Interviewer: The target is an orchid protein with a Bet v I/Major latex protein domain, and the binder is a 69-residue minibinder.

Target sequence: MVKGSFTDESFWSVQIDRLWKARIIDGYNLLPKLLPDFISKVEIIEGDGGIGTVKKLSFTKGINGNGFVIEKIMALDRDCYLIKDTVINGGLIGPRLISYSFEHKFEKISDHSTLVKLTVEYESSDEYPLSVEEQNLLIVRMTGIMKAIEGYLHTHPTAYV

Starting design: MRRRRLDVYLYLSSPDGDPEELLARARAFFSEALELFAENRDIDELTVEVEIEYGGRVKRRRITVERIR

Structure prediction before any mutation:
Amino acid sequence: MVKGSFTDESFWSVQIDRLWKARIIDGYNLLPKLLPDFISKVEIIEGDGGIGTVKKLSFTKGINGNGFVIEKIMALDRDCYLIKDTVINGGLIGPRLISYSFEHKFEKISDHSTLVKLTVEYESSDEYPLSVEEQNLLIVRMTGIMKAIEGYLHTHPTAYV
Amino acid sequence: MRRRRLDVYLYLSSPDGDPEELLARARAFFSEALELFAENRDIDELTVEVEIEYGGRVKRRRITVERIR
Repeated sequence: MVKGSFTDESFWSVQIDRLWKARIIDGYNLLPKLLPDFISKVEIIEGDGGIGTVKKLSFTKGINGNGFVIEKIMALDRDCYLIKDTVINGGLIGPRLISYSFEHKFEKISDHSTLVKLTVEYESSDEYPLSVEEQNLLIVRMTGIMKAIEGYLHTHPTAYV
Repeated sequence: MRRRRLDVYLYLSSPDGDPEELLARARAFFSEALELFAENRDIDELTVEVEIEYGGRVKRRRITVERIR
């Protein structure tokens, strides 16, 4: 069996608190509205938004993709702009991975720009680590969500202030 | 007792170049490193870090893999 991790850093032209609120605090409301062709809903199954909160993200795909992921917040530090979510069901859990998690760390670059550090940690079900293509699919999904939020915040200057 | 490690660092820079080409080269480099790890079972840990500089910005990608024995 193999443990692996991979990281990605991305730059967003948005003030850090606006990005944090939109993506992390209110993302369960905002994401289905911004990406209705991709995310059909995000449900809070258990918890109040803090550590231990369980969320189910359901994907919209009417062709072959009626999948979902169930995530649990394992770490949340609003002062450090840090969140870690572990996938506990759905997604790649099962034949591909035993476990995997997403850590997001936001850092202020300027009054109008933010660096987001993504770390994915996983344990493979077999002896094969995630391929670069598999890793890239996860990264592109996460950065695609961030790109949609960035666009929304640019066209709505009073949102999440 | 002692684990065998492969640590690799690559810096790619193109101030006026094509960022898509730099990303493709980084992806190919990671794939080759992962293949080397898979082909050499006596390597216990792999760390690959790529730093890409384009348009005055720096982007870092890091992969780690560890065998569970």

How does it sit?

Designer: Every structure here is modeled, so each effect on binding is a prediction, not a measurement. The binder's third strand pairs with the target's first, with backbone hydrogen bonds from binder Arg62, Thr64, Glu66 and Ile68 to target Thr7, Ser5, Lys3 and Met1. Binder Val65 lies against target Val2 and Pro129. From the binder's first helix, Leu34 and Arg27 meet target Pro129 and Val132, and salt bridges reach target Asp8 and Glu127.

Interviewer: Take Leu34Phe with Ile68Trp. Would dropping that mutant mean missing a better binder?

Designer: No, predicted binding falls sharply. Phe34 adds target Val132 to its Pro129 contact, but Trp68 and binder Val65 both lose target Val2. That may matter, though these small shifts hardly explain so large a fall.

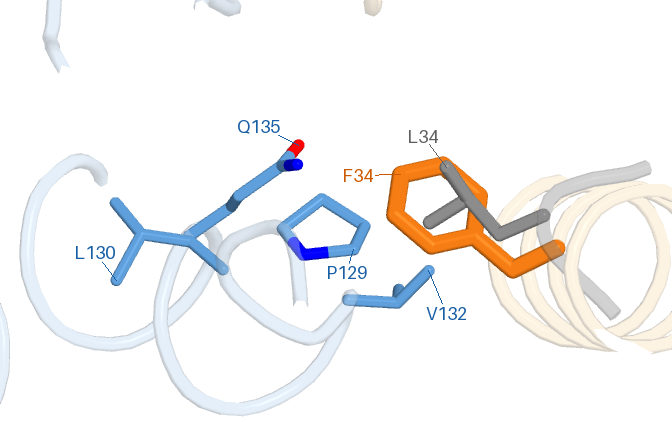
Leu34Phe near target Pro129 and Val132, with the old side chain gray, the new one orange and target residues blue. Only one of the repeated predictions is pictured each time, with dashes for its possible hydrogen bonds; the text counts only contacts that most of the models share.

Interviewer: Tell me whether Arg27Lys, Arg57Lys and Glu66Pro affect binding.

Designer: They seem to: it is predicted to weaken greatly, with no reliable placement on the target. The arginines rested on target Val132 and Phe11. I suspect Pro66, since proline lacks the backbone NH that strand pairing with target Lys3 could use, but the swaps aren't separated.

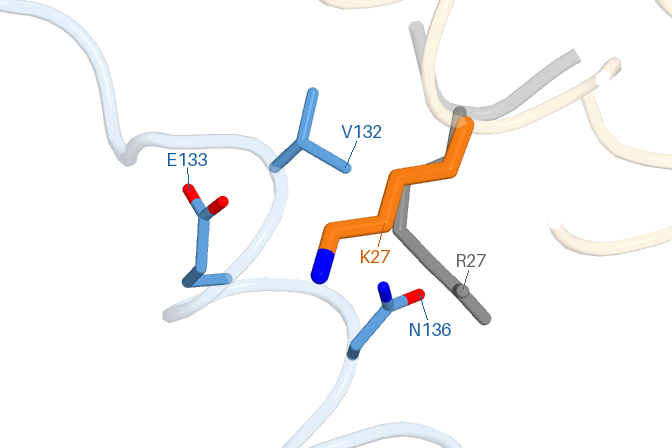
Arg27Lys beside target Val132, Glu133 and Asn136.

Interviewer: In which direction do Arg27Lys, Leu34Ala and Val65Asp push binding?

Designer: Steeply downward, in the model. The binder sits differently, and all three positions lose steady contact. Alanine shortens a side chain that covered target Pro129, while aspartate brings charge to the greasy patch at target Val2 and Pro129. Either could be costly.

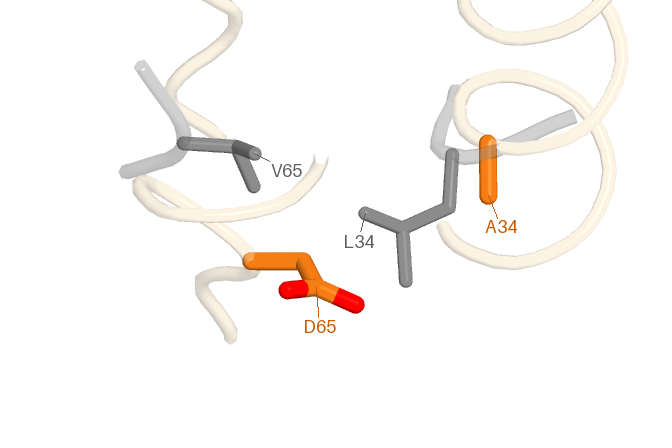
Val65Asp and Leu34Ala, with the old binder laid onto the new pose.

Interviewer: Suppose someone swapped in Tyr54Phe, Arg62Thr and Val65Gly. Would that be an upgrade?

Designer: Yes, a predicted upgrade, and it becomes the current lead. Position 54, on the second strand, has no steady target contact either way. Thr62 keeps the backbone bonds to target Thr7, and threonine suits strands. Gly65 gives up valine's packing, but binder Phe37 and Ala38 now reach target Val2 and Pro129, perhaps compensating. No single swap can take the credit.

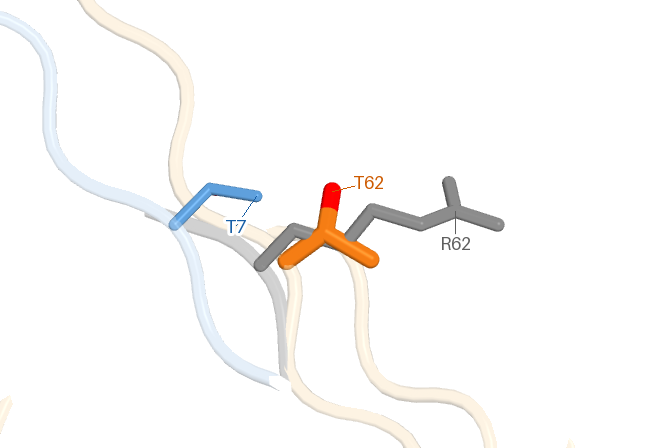
Arg62Thr across from target Thr7.

Interviewer: If that lead took Arg27Val and Ala38Leu, would it lose grip?

Designer: Yes, its grip is expected to loosen. Val27 still meets target Val132, and Leu38 adds target Tyr128 to Pro129. However, binder Phe37 leaves Pro129, and binder Arg67 loses its bonds to target Glu127, although Arg41 gains a salt bridge there. The larger leucine may displace its neighbors.

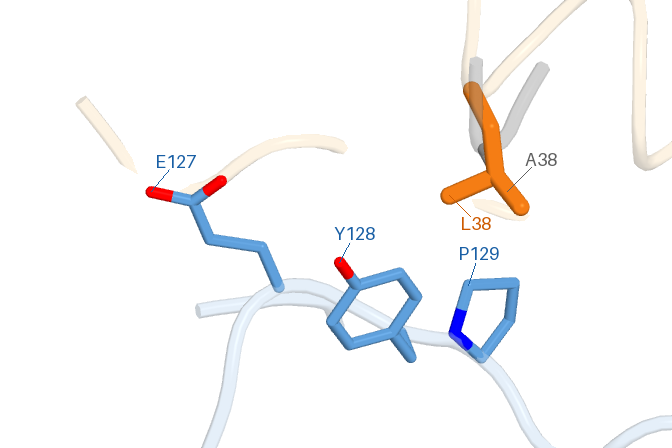
Ala38Leu beside target Glu127, Tyr128 and Pro129.

Interviewer: If I dropped Phe37Ile with Arg57Gln from the panel, would I miss a better binder?

Designer: No, computed binding declines a lot. Phe37 spanned target Val2 and Pro129, whereas isoleucine reaches only Val2. Arg57 lay against target Phe11, which glutamine only grazes. Both positions plausibly need the longer reach.

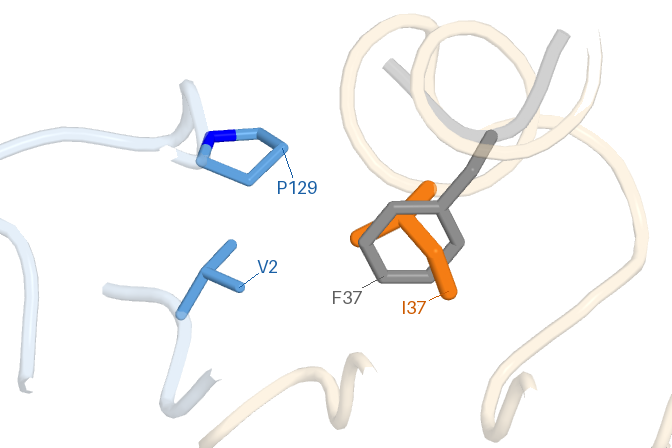
Phe37Ile near target Val2 and Pro129.

Interviewer: Do Phe30Glu and Gly65Val affect how it binds?

Designer: They appear to: predicted binding improves, making this the current lead. Restoring Val65 restores packing against target Val2 and Pro129, while helix position 30 only brushes target Val132 before and after. Refilling that hydrophobic spot is the likelier explanation, though the swaps came together.

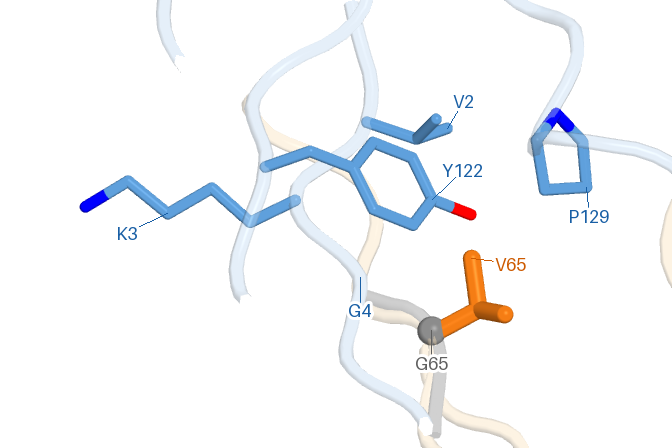
Gly65Val among target Val2, Gly4, Tyr122 and Pro129.

Interviewer: Which way do Arg27Tyr and Leu34Trp push binding?

Designer: Nowhere much, by prediction, so the lead stands. Tyr27 adds target Asn136. Trp34 spreads from target Pro129 through Val132 and hydrogen-bonds to the Leu130 backbone. Meanwhile, binder Arg61 loses its bonds to target Thr7 and Gln135, so gains and losses may cancel. Bulk at 34 can evidently fit.

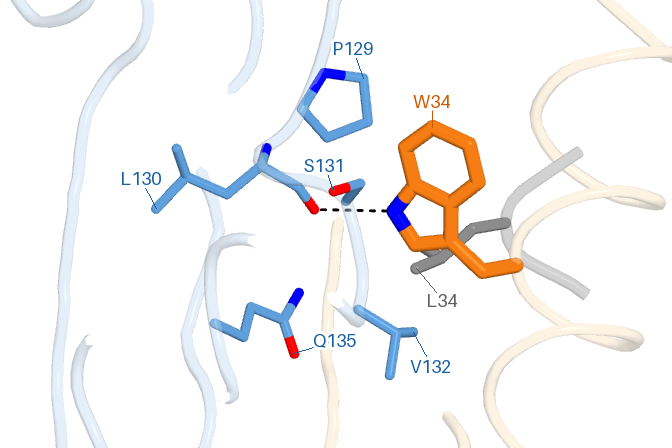
Leu34Trp along target Pro129, Leu130, Ser131 and Val132.

Interviewer: Would swapping in Thr62Glu and Thr64Arg be an upgrade?

Designer: No, the model calls it a wash. Both keep their backbone pairing with target Thr7 and Ser5, and only Thr64's additional hydrogen bond to Ser5 goes. These positions seem to work mainly through the backbone.

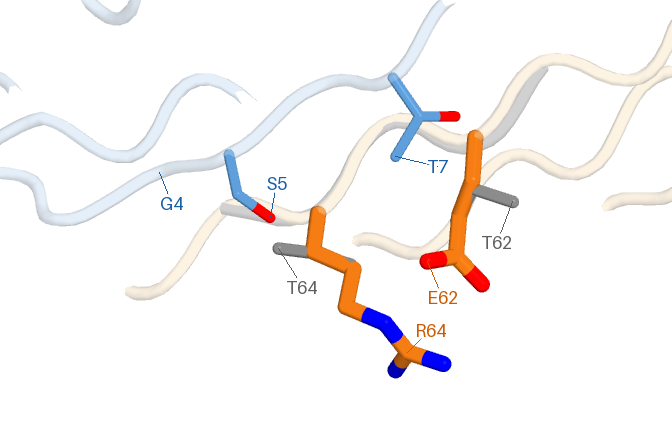
Thr62Glu and Thr64Arg opposite target Gly4, Ser5 and Thr7.

Interviewer: Would a mutant with Glu30Ser and Arg67Ile lose grip?

Designer: Yes, its predicted grip loosens greatly. Ser30 stays marginal, but Ile67 trades the salt bridge with target Glu127 for packing on Pro129. The binder shifts, and its Thr62 loses a backbone bond to target Thr7. Arg67's charge may help hold the strand in place.

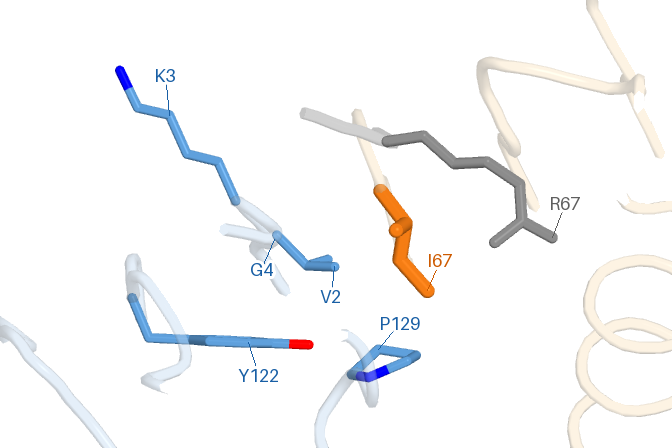
Arg67Ile near target Val2, Tyr122 and Pro129, with the old binder laid onto the new pose.

Interviewer: Say I drop Arg41Leu, Arg60Tyr and Glu66Gly. Am I missing a better binder?

Designer: No, predicted binding declines steeply, and no dependable pose emerges. Leucine cannot replace Arg41's salt bridge with target Glu127, and flexible glycine may loosen the strand opposite target Lys3. Arg60 only skimmed target Thr7 and Glu9. I can't apportion the blame.

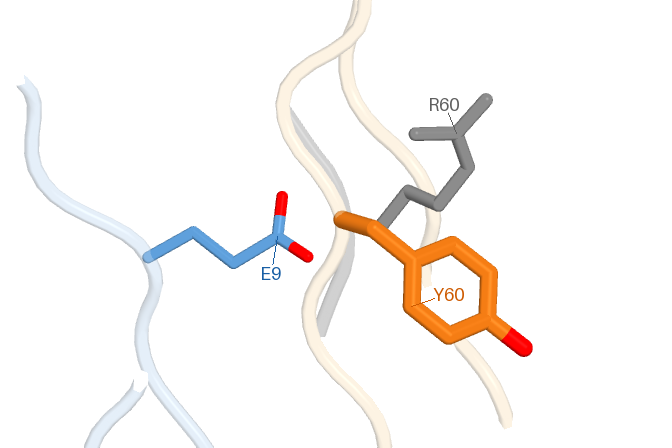
Arg60Tyr near target Glu9, with the mutant laid onto the earlier design's pose.

Interviewer: Tell me whether Glu30Met and Ile68Val affect binding.

Designer: They don't appear to in the prediction, so neither is kept. Met30 settles against target Val132. The smaller Val68 loses target Val2 but keeps Met1, Lys3 and its backbone bond, so the trade may be even.

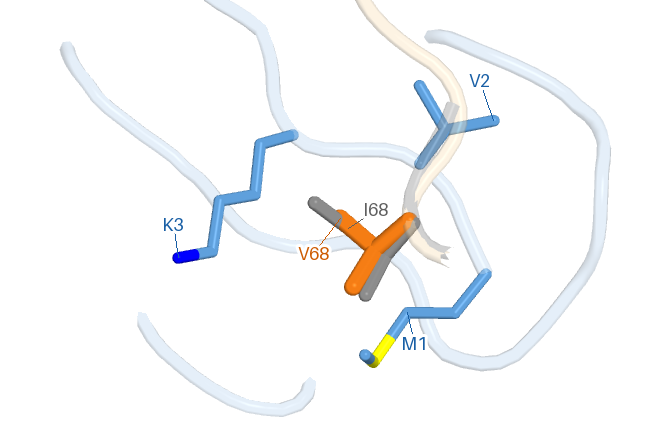
Ile68Val beside target Met1, Val2 and Lys3.

Interviewer: In which direction do Met1Gly and Gly17Pro in the binder push things?

Designer: Upward for predicted binding, and this becomes the current lead. Both are loop positions without steady target contact, and binder Ile68 even loses target Val2, so the contacts don't explain it. Proline might stiffen its loop, but that is conjecture.

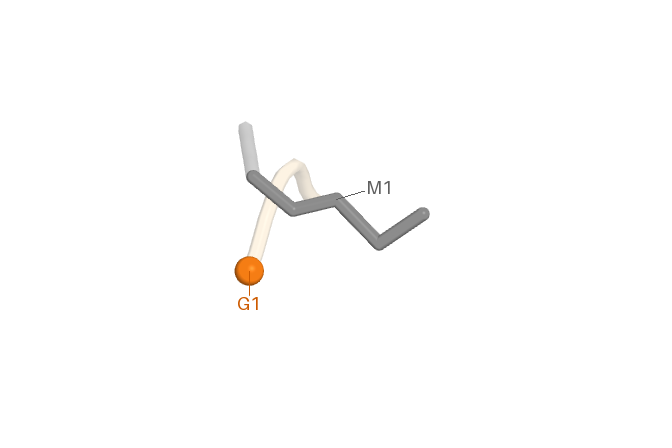
The binder's Met1Gly, with no target residue close enough to draw.

Interviewer: Suppose Ile63Leu, Thr64Gln and Ile68Ser went in. An upgrade?

Designer: No, a predicted downgrade. Leu63 gains packing on target Phe6, but Gln64 keeps only its backbone bond to target Ser5, and Ser68 loses target Lys3. Binder Arg67 also loses target Glu127. Serine may be too small to steady this end.

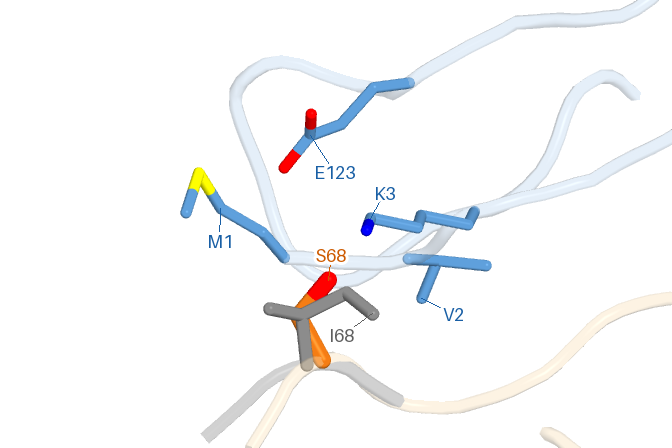
Ile68Ser near target Met1, Val2, Lys3 and Glu123.

Interviewer: Would Thr64Tyr with Ile68Tyr loosen the grip?

Designer: No, the modeled grip stays about the same, and the lead holds. Tyr64 keeps the backbone pairing with target Ser5 but loses the additional bond. Tyr68 adds target Val2 and hydrogen-bonds to target Glu123. So a ring can fit here, with no evident net gain.

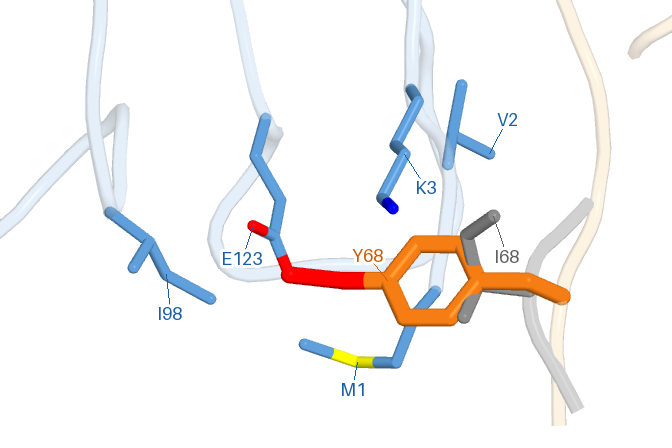
Ile68Tyr among target Met1, Val2, Lys3, Ile98 and Glu123.

Interviewer: Would leaving out Arg41Asn with Val65Trp mean missing a better binder?

Designer: No, predicted binding drops heavily. Asn41 no longer reaches target Glu127, and Trp65 keeps target Pro129 but loses Val2. Nearby binder residues lose contacts with target Thr7 and Glu9, suggesting that tryptophan pries at the strand, though the loss at 41 may contribute.

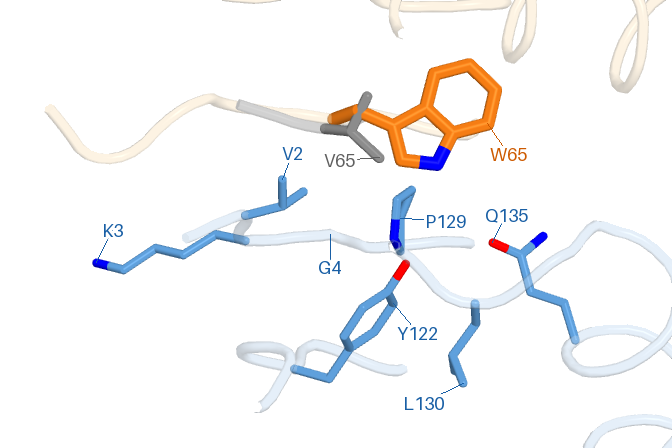
Val65Trp among target Val2, Gly4, Tyr122, Pro129 and Gln135.

Interviewer: Which design comes out best overall?

Designer: The one carrying Met1Gly, Gly17Pro, Phe30Glu, Tyr54Phe and Arg62Thr, with Val65 restored. It is predicted to bind far better than the start, with a confidently modeled interface.

Final design: GRRRRLDVYLYLSSPDPDPEELLARARAFESEALELFAENRDIDELTVEVEIEFGGRVKRRTITVERIR

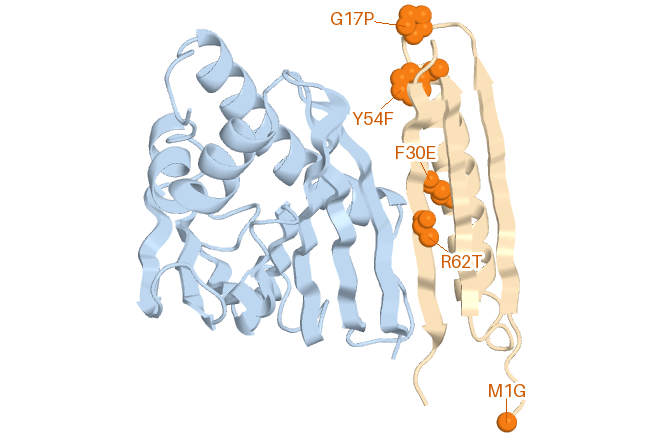
The final complex, with the target pale blue, the binder pale orange and side chains that differ from the start as orange spheres.

Interviewer: What does this target want from a binder?

Designer: The predictions favor an unbroken strand pairing binder positions 62, 64, 66 and 68 with target Thr7, Ser5, Lys3 and Met1. Side chains can vary at 62 and 64, and isoleucine, valine or tyrosine serves at 68. They favor hydrophobic cover for target Val2 and Pro129, from compact Val65 together with Leu34 and Phe37. Long, positive side chains suit the edges: binder Arg41 and Arg67 at target Glu127, Lys59 at Asp8, Arg61 at Thr7 and Gln135, and Arg57 against Phe11.

Since the swaps came in groups, the warnings are inferences. The predictions disfavor proline or glycine at 66, aspartate or tryptophan at 65, very small side chains at 34 or 68, and losing the arginine at 41, 57 or 67. Extra contact alone is no sure gain when it disturbs the strand pairing or its neighbors.